The target is a ubiquinol-cytochrome C chaperone from Ponticaulis. Its site is a helical surface that mixes hydrophobic, polar and charged side chains, and the binder is a 72-residue minibinder.

Target sequence: MMFLSRLFSQKSGPKSVAARLFDQLNRQSRQIELFAEGRVPDTFEGRFEAVTLHAAILMRRLKLAGPSGARVAQKLFENIFSNFDYAFREAGVGDLIVGKKMRKLAEGFYGRIRAYESAFEGEGSIAEVISRNLMVDASAEDLQAATHYTEAAVAALDAQSEDSLFAGELDWPAATEFFFG

Starting binder sequence: SDRERLFDMLLEVFGDNIKLIMRPWWILVMDPFISEEDAEEFIRSLARLMSKKLGEDEEEIVELLRRIKRSQ

This is the structural model for those sequences.
């Protein structure tokens, strides 16, 4: 019974919800304050790390919503990797090489998600995961700003309802509120 | 590693169709919610397909996929 009401209630199946959340994740990951000098490198690798941080935050929230959230997270994951694949091909990376690069990204993504999840649960330091992956040369001030931004994003998503989540309409904090300069 | 071998096998079976590669990857490596029964059914179905496409022993593939799922 609940399947039919979910199908029609929000005009949103898991694929449609994931697409909207993916658009939000992309906007958050591209905030220019993240990429200022000494912060996230403006390279493919830096953009991968920024996407992966925001994916960790969003997938954590989706996980809290149980199996329905997991279905959305699966579609989100597929969209993220389709986008990486497209980016490599658009940059002229040959077909034979793209698969190898995608394998490395898949392993790296898995490792980052686990590290961030542990940190969000208090079994590690958010700052430490950020300093090792996202902002390897950051000043103490920038590292603190990134950490507070991340904590605020986790809290903001926690505070928003499952209805907003499954509508694909989440409010994220703005990096401008945390980074100065 | 077992996950690297899985990815290479998926790439060979599904070609460059990244969504068809990443879907089994999610189920075996990332998904915390799939039941043991559904996971086993998926593993058997995937192993059968991979065995036919790769010419490798189906039960050896089953054991690889089980190891990966358990290590999640």

Every structure and binding effect here is computed rather than measured. Each variant makes substitutions in the parent sequence, meaning the best binder so far, and is compared with it.

## Variant 1

Q: Binder F7, in helix 1, rests against target M102, R103 and A106, while loop residue D16 forms a salt bridge with target R89 near the like-charged D95. What does F7D/D16Y do?

A: The variant is predicted to bind far worse, and is dropped. It has no reliable pose, but plausibly suffers from replacing a packed ring with a small acid, from losing the salt bridge, or both.

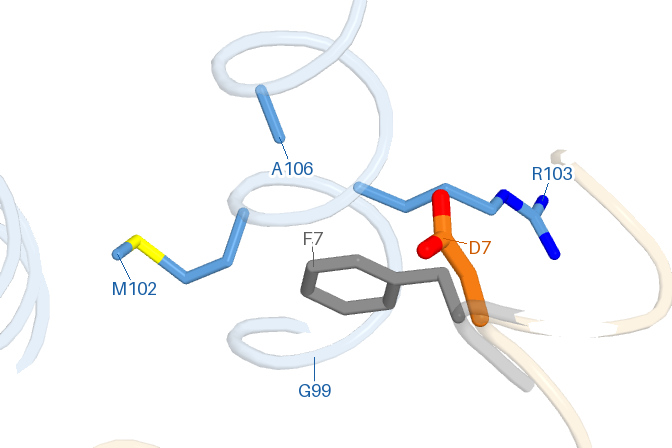
F7D laid onto the parent's pose near target M102, R103 and A106, with the old side chain gray, the new one orange and target residues blue. The close-ups each come from a single predicted structure, whose polar contacts are dashed; only those that persist from model to model count as bonds in the text.

## Variant 2

Q: Binder R3 touches target Y110 and pairs with E107, and R23 in helix 2 pairs with target E78 near K75. How does R3I/R23Y fare?

A: The pair is computed to be strongly unfavorable, so the parent sequence stays. No dependable complex emerges; the removal of both arginines' salt bridges is a possible cause.

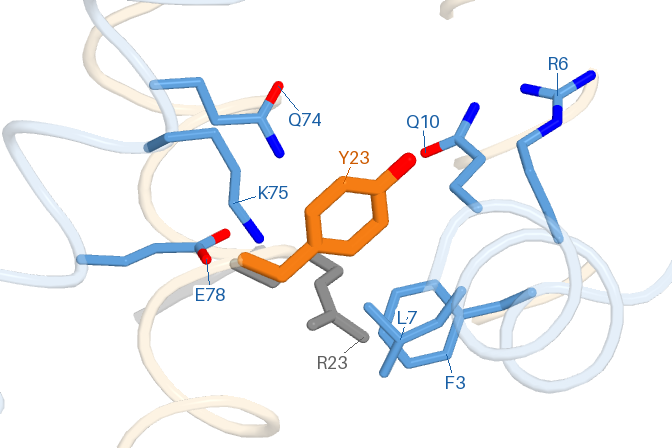
R23Y beside target Q74, K75 and E78.

## Variant 3

Q: Binder K19, in helix 2, only grazes target E78, N79 and S82, and loop residue F33 lies on target K63, G66 and A70. What follows from K19P/F33Y?

A: Predicted binding is about the same, and neither substitution is kept. Y33 adds contact with target P67 and a hydrogen bond to the K63 backbone, while P19 just brushes target S82. The lysine probably contributes little to begin with.

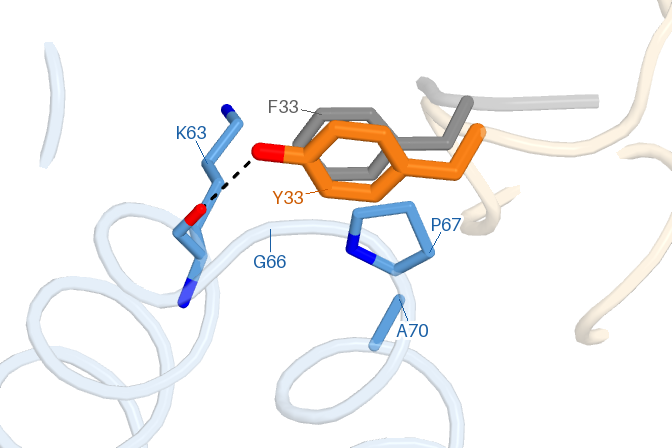
F33Y with target K63, G66, P67 and A70.

## Variant 4

Q: Binder D8 forms a salt bridge with target R103, and I18 in helix 2 sits against target S82, D85 and M102. What happens with D8W/I18Y?

A: This variant is predicted to bind much worse and is set aside. It cannot be placed with confidence. The lost charge pair, or crowding by the larger rings, may be responsible.

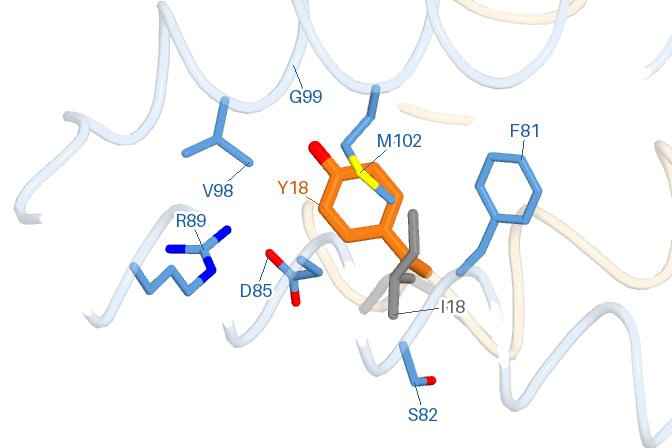
I18Y among target S82, D85 and M102.

## Variant 5

Q: Binder K19 lightly touches target E78, N79 and S82, and loop residue P32 leans on target K63. What is the effect of K19R/P32E?

A: The variant is predicted to bind better and becomes the parent sequence. R19 makes a salt bridge with target E78 and hydrogen bonds to N79 and S82. Binder E32 pairs with target K63 and R114, despite the nearby E117. Arginine's broad head can reach several acceptors at once, and glutamate suits its basic neighbors, so either substitution could account for the gain.

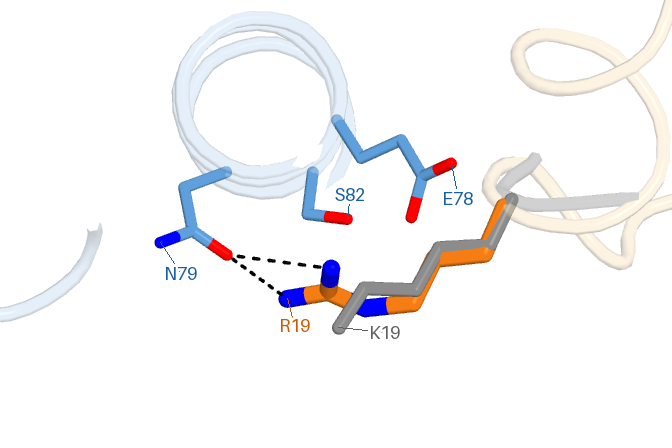
K19R with target E78, N79 and S82.

## Variant 6

Q: Binder D16 pairs with target R89, and W26 in helix 2 covers target M59, A73, Q74 and F77. How does D16G/W26F compare?

A: Computed binding is essentially unchanged, and the parent sequence stands. G16 hardly reaches target R89, and F26 retains target A73, Q74 and F77 but not M59. This suggests that the salt bridge is dispensable and a smaller ring suffices.

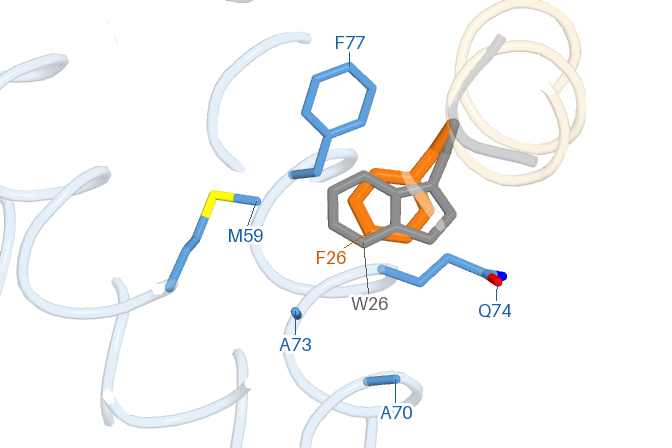
W26F against target M59, A73, Q74 and F77.

## Variant 7

Q: Binder F7 contacts target M102, R103 and A106, and R23 pairs with target E78. What comes of F7V/R23K?

A: The combination is computed to be unfavorable and is not kept. V7 reaches only target R103, and K23 merely skims target Q74 and E78. Preserving hydrophobicity and charge is apparently not enough when both side chains get shorter.

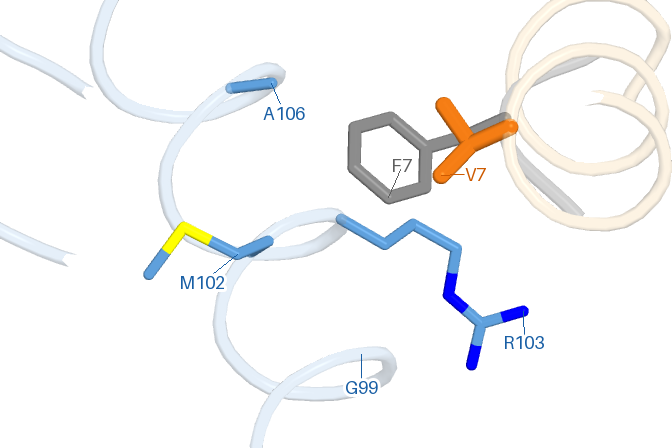
F7V near target M102, R103 and A106.

## Variant 8

Q: Binder R23 pairs with target E78, W26 lies on target M59, A73, Q74 and F77, and F42 in helix 3 has no lasting target contact. What does R23N/W26S/F42I do?

A: It is predicted to bind far worse and is discarded. N23 hydrogen-bonds to target E78, I42 meets target L7, and S26 keeps only target F77. Binder R19 also loses its salt bridge. Since phenylalanine is tolerated at 26, losing the ring is a likely cost, though the other substitutions may share the blame.

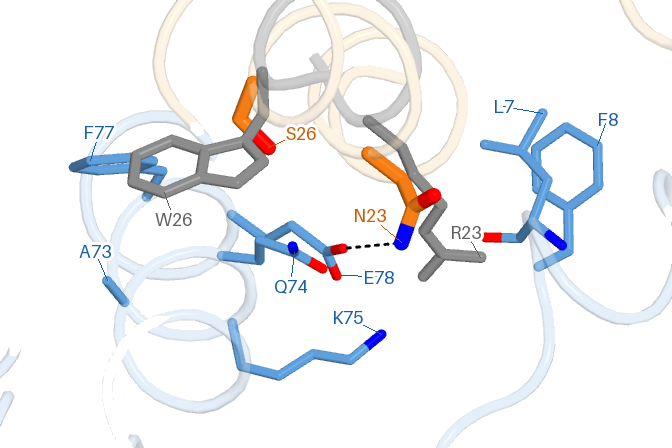
W26S and R23N with target A73, Q74, F77 and E78.

## Variant 9

Q: Binder E4 touches target R103 and E107, with a backbone hydrogen bond to the latter, and I18 meets target S82, D85 and M102. How does E4S/I18V turn out?

A: Together the substitutions are computed to be highly unfavorable, and they are dropped. With no trustworthy pose, reduced packing by the shorter side chains is only a guess at the cause.

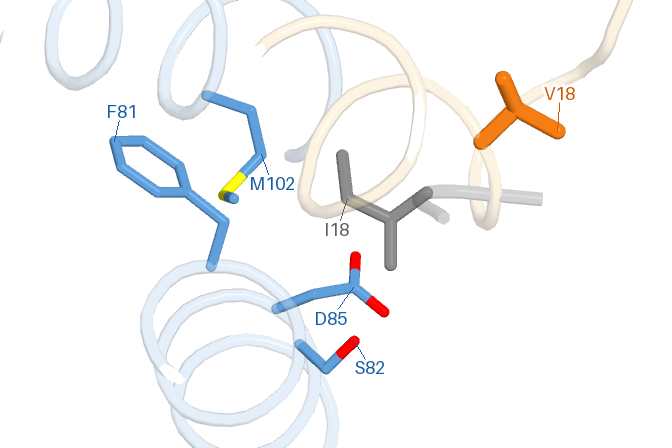
I18V laid onto the parent's pose beside target F81, S82, D85 and M102.

## Variant 10

Q: Binder F7 sits on target M102, R103 and A106, whereas E41 in helix 3 makes no consistent target contact. What about F7D/E41Y?

A: The variant is predicted to bind much worse, leaving the parent sequence in place. Its pose is uncertain. All the variants that replace F7 fare worse, which points to the ring, although none changes it alone.

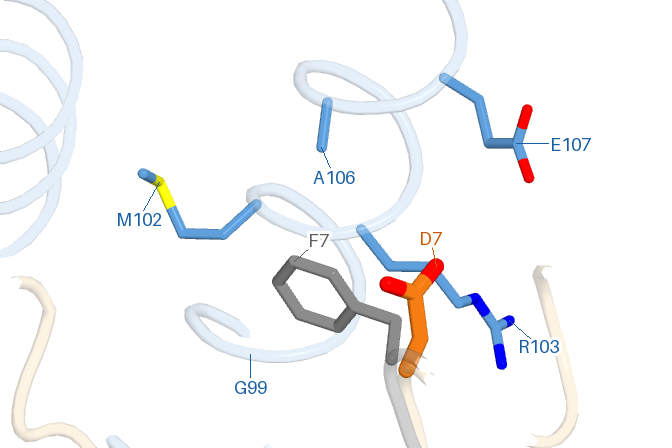
F7D laid onto the parent's pose near target M102, R103, A106 and E107.

## Variant 11

Q: Binder I18 nestles against target S82, D85 and M102, and E41 has no regular partner on the target. What does I18F/E41Q bring?

A: This pair is computed to be unfavorable and is left behind. F18 trades target S82 for V98 and G99, and Q41 stays out of contact. Binder R19 loses its bonds to target E78 and N79, so the ring may displace this end of helix 2.

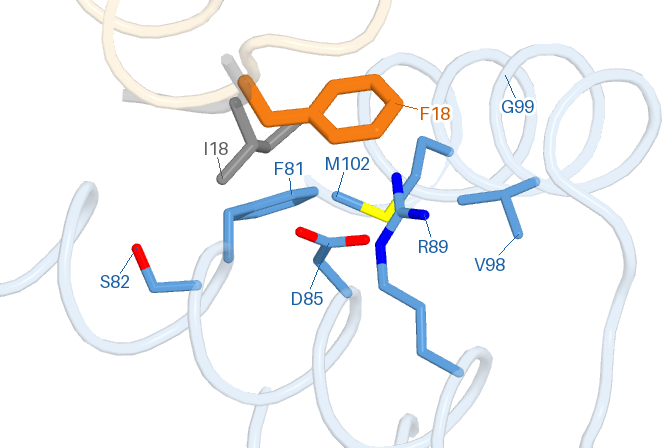
I18F among target S82, D85, V98, G99 and M102.

## Variant 12

Q: Binder R19 bonds with target E78, N79 and S82, and E32 pairs with target K63 and R114. What is the result of R19N/E32W?

A: Predicted to bind far worse, the variant is rejected. No reliable pose is found, but both charges introduced in variant 5 are gone. Since the starting design docks without their salt bridges, tryptophan's bulk may add to the damage.

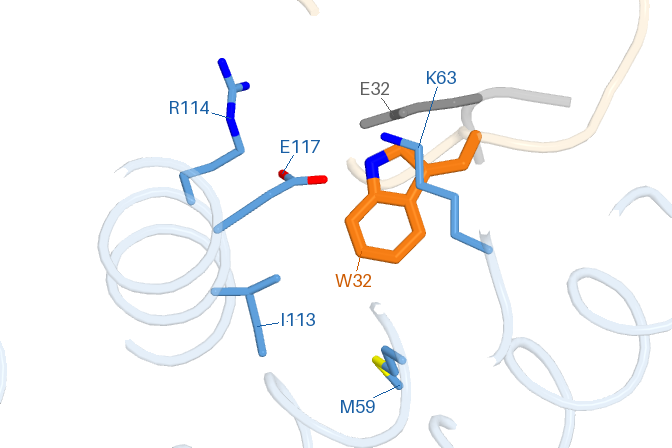
E32W near target K63, R114 and E117.

## Variant 13

Q: Binder M22, in helix 2, lies against target F77 and F81, and the terminal Q72 brushes target Y110 and R114. How does M22F/Q72F do?

A: The change is computed to be strongly unfavorable and is not carried forward. F22 adds target M102 and F72 rests on target Y110, but the binder shifts, breaking the R19 salt bridge and the E4 backbone hydrogen bond. A rigid ring may fit poorly where flexible methionine adapts.

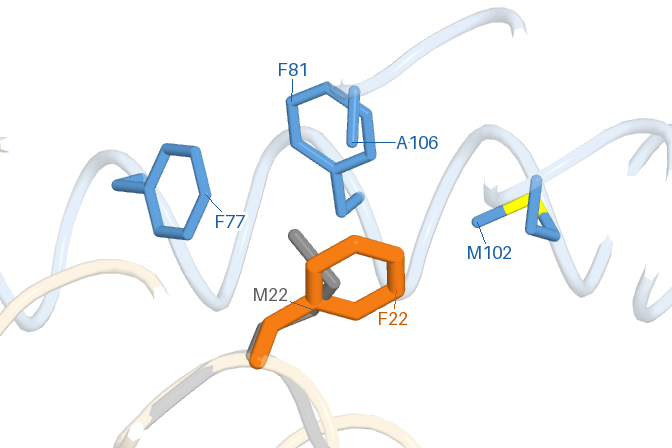
M22F with target F77, F81, M102 and A106.

## Variant 14

Q: Binder P24, in helix 2, has no persistent target contact, and Q72 only skims target Y110 and R114. What happens with P24S/Q72N?

A: The result is predicted to bind better and takes over as the parent sequence. N72 hydrogen-bonds to target Y110, S24 remains off the interface, and binder M30 loses touch with target I113. The gain could come from the new bond or from relieving a helix of proline.

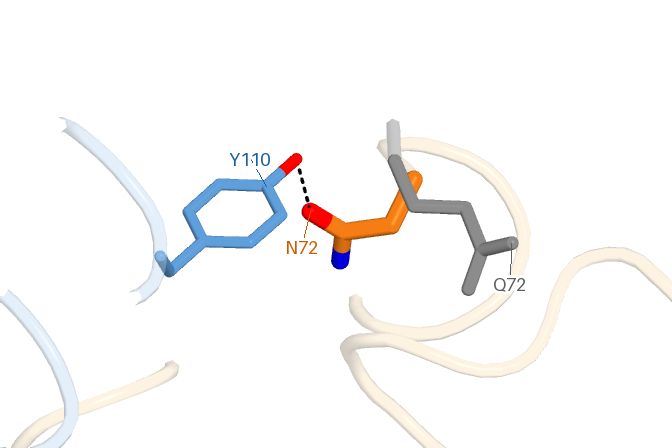
Q72N beside target Y110.

## Variant 15

Q: Binder loop residue M30 touches target F109 and Y110, while R44 and L64, in helices 3 and 4, lack steady target contacts. What does M30F/R44K/L64F change?

A: The set is computed to be roughly neutral and is not adopted. F30 additionally reaches target F77 and I113, while K44 and F64 stay clear. The contacts do not explain why the extra packing brings no gain.

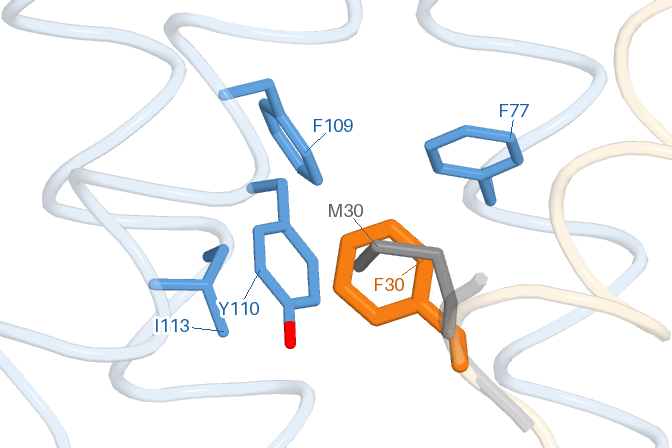
M30F among target F77, F109, Y110 and I113.

## Variant 16

Q: Binder W26 covers target M59, A73, Q74 and F77, M30 touches target F109 and Y110, and loop residue D31 has no stable target contact. How does W26F/M30F/D31P fare?

A: The combination is computed to be favorable and becomes the parent sequence. F26 keeps target M59, Q74 and F77, while F30 spans target M59, F109, Y110, I113 and R114. P31 scarcely meets target R114, but binder V29 gains a backbone hydrogen bond to it. Both phenylalanines appear separately in neutral variants, so they may fit best together, or proline may set the loop's shape.

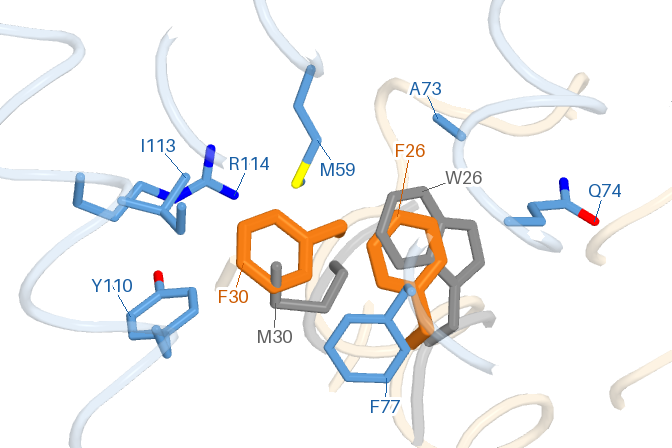
W26F and M30F with target M59, F77, Y110, I113 and R114.

## The resulting design

Variant 16 is the best overall. It carries K19R/P24S/W26F/M30F/D31P/P32E/Q72N and is predicted to bind far better than the start, with a confidently modelled interface.

Final binder sequence: SDRERLFDMLLEVFGDNIRLIMRSWFILVFPEFISEEDAEEFIRSLARLMSKKLGEDEEEIVELLRRIKRSN

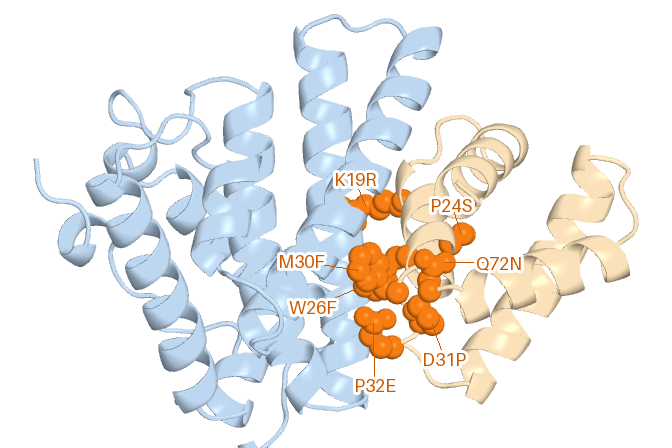
The whole final complex, with the target pale blue, the binder pale orange and side chains that differ from the start as orange spheres.

## What this target wants

The predictions favor a closely fitted hydrophobic center: binder F7 on target M102 and A106, I18 on target M102, M22 and W25 on target F77, and aromatic rings at binder 26 and 30 across target M59, F77 and Y110. Binder F33 extends this surface toward target A70.

Around that center, they favor complementary charges: binder R3 with target E107, binder D8 with target R103, binder R19 and R23 near target E78, and binder E32 by target K63 and R114. The best design also has a hydrogen-bonding asparagine at 72, serine at 24 and a loop proline at 31. Because substitutions always come in groups, each position's share is an inference.

The predictions argue against shrinking binder F7, removing the ring at 26, resizing I18, putting a ring at 22, or stripping the charged side chains that face target E78, R103, E107 and R114.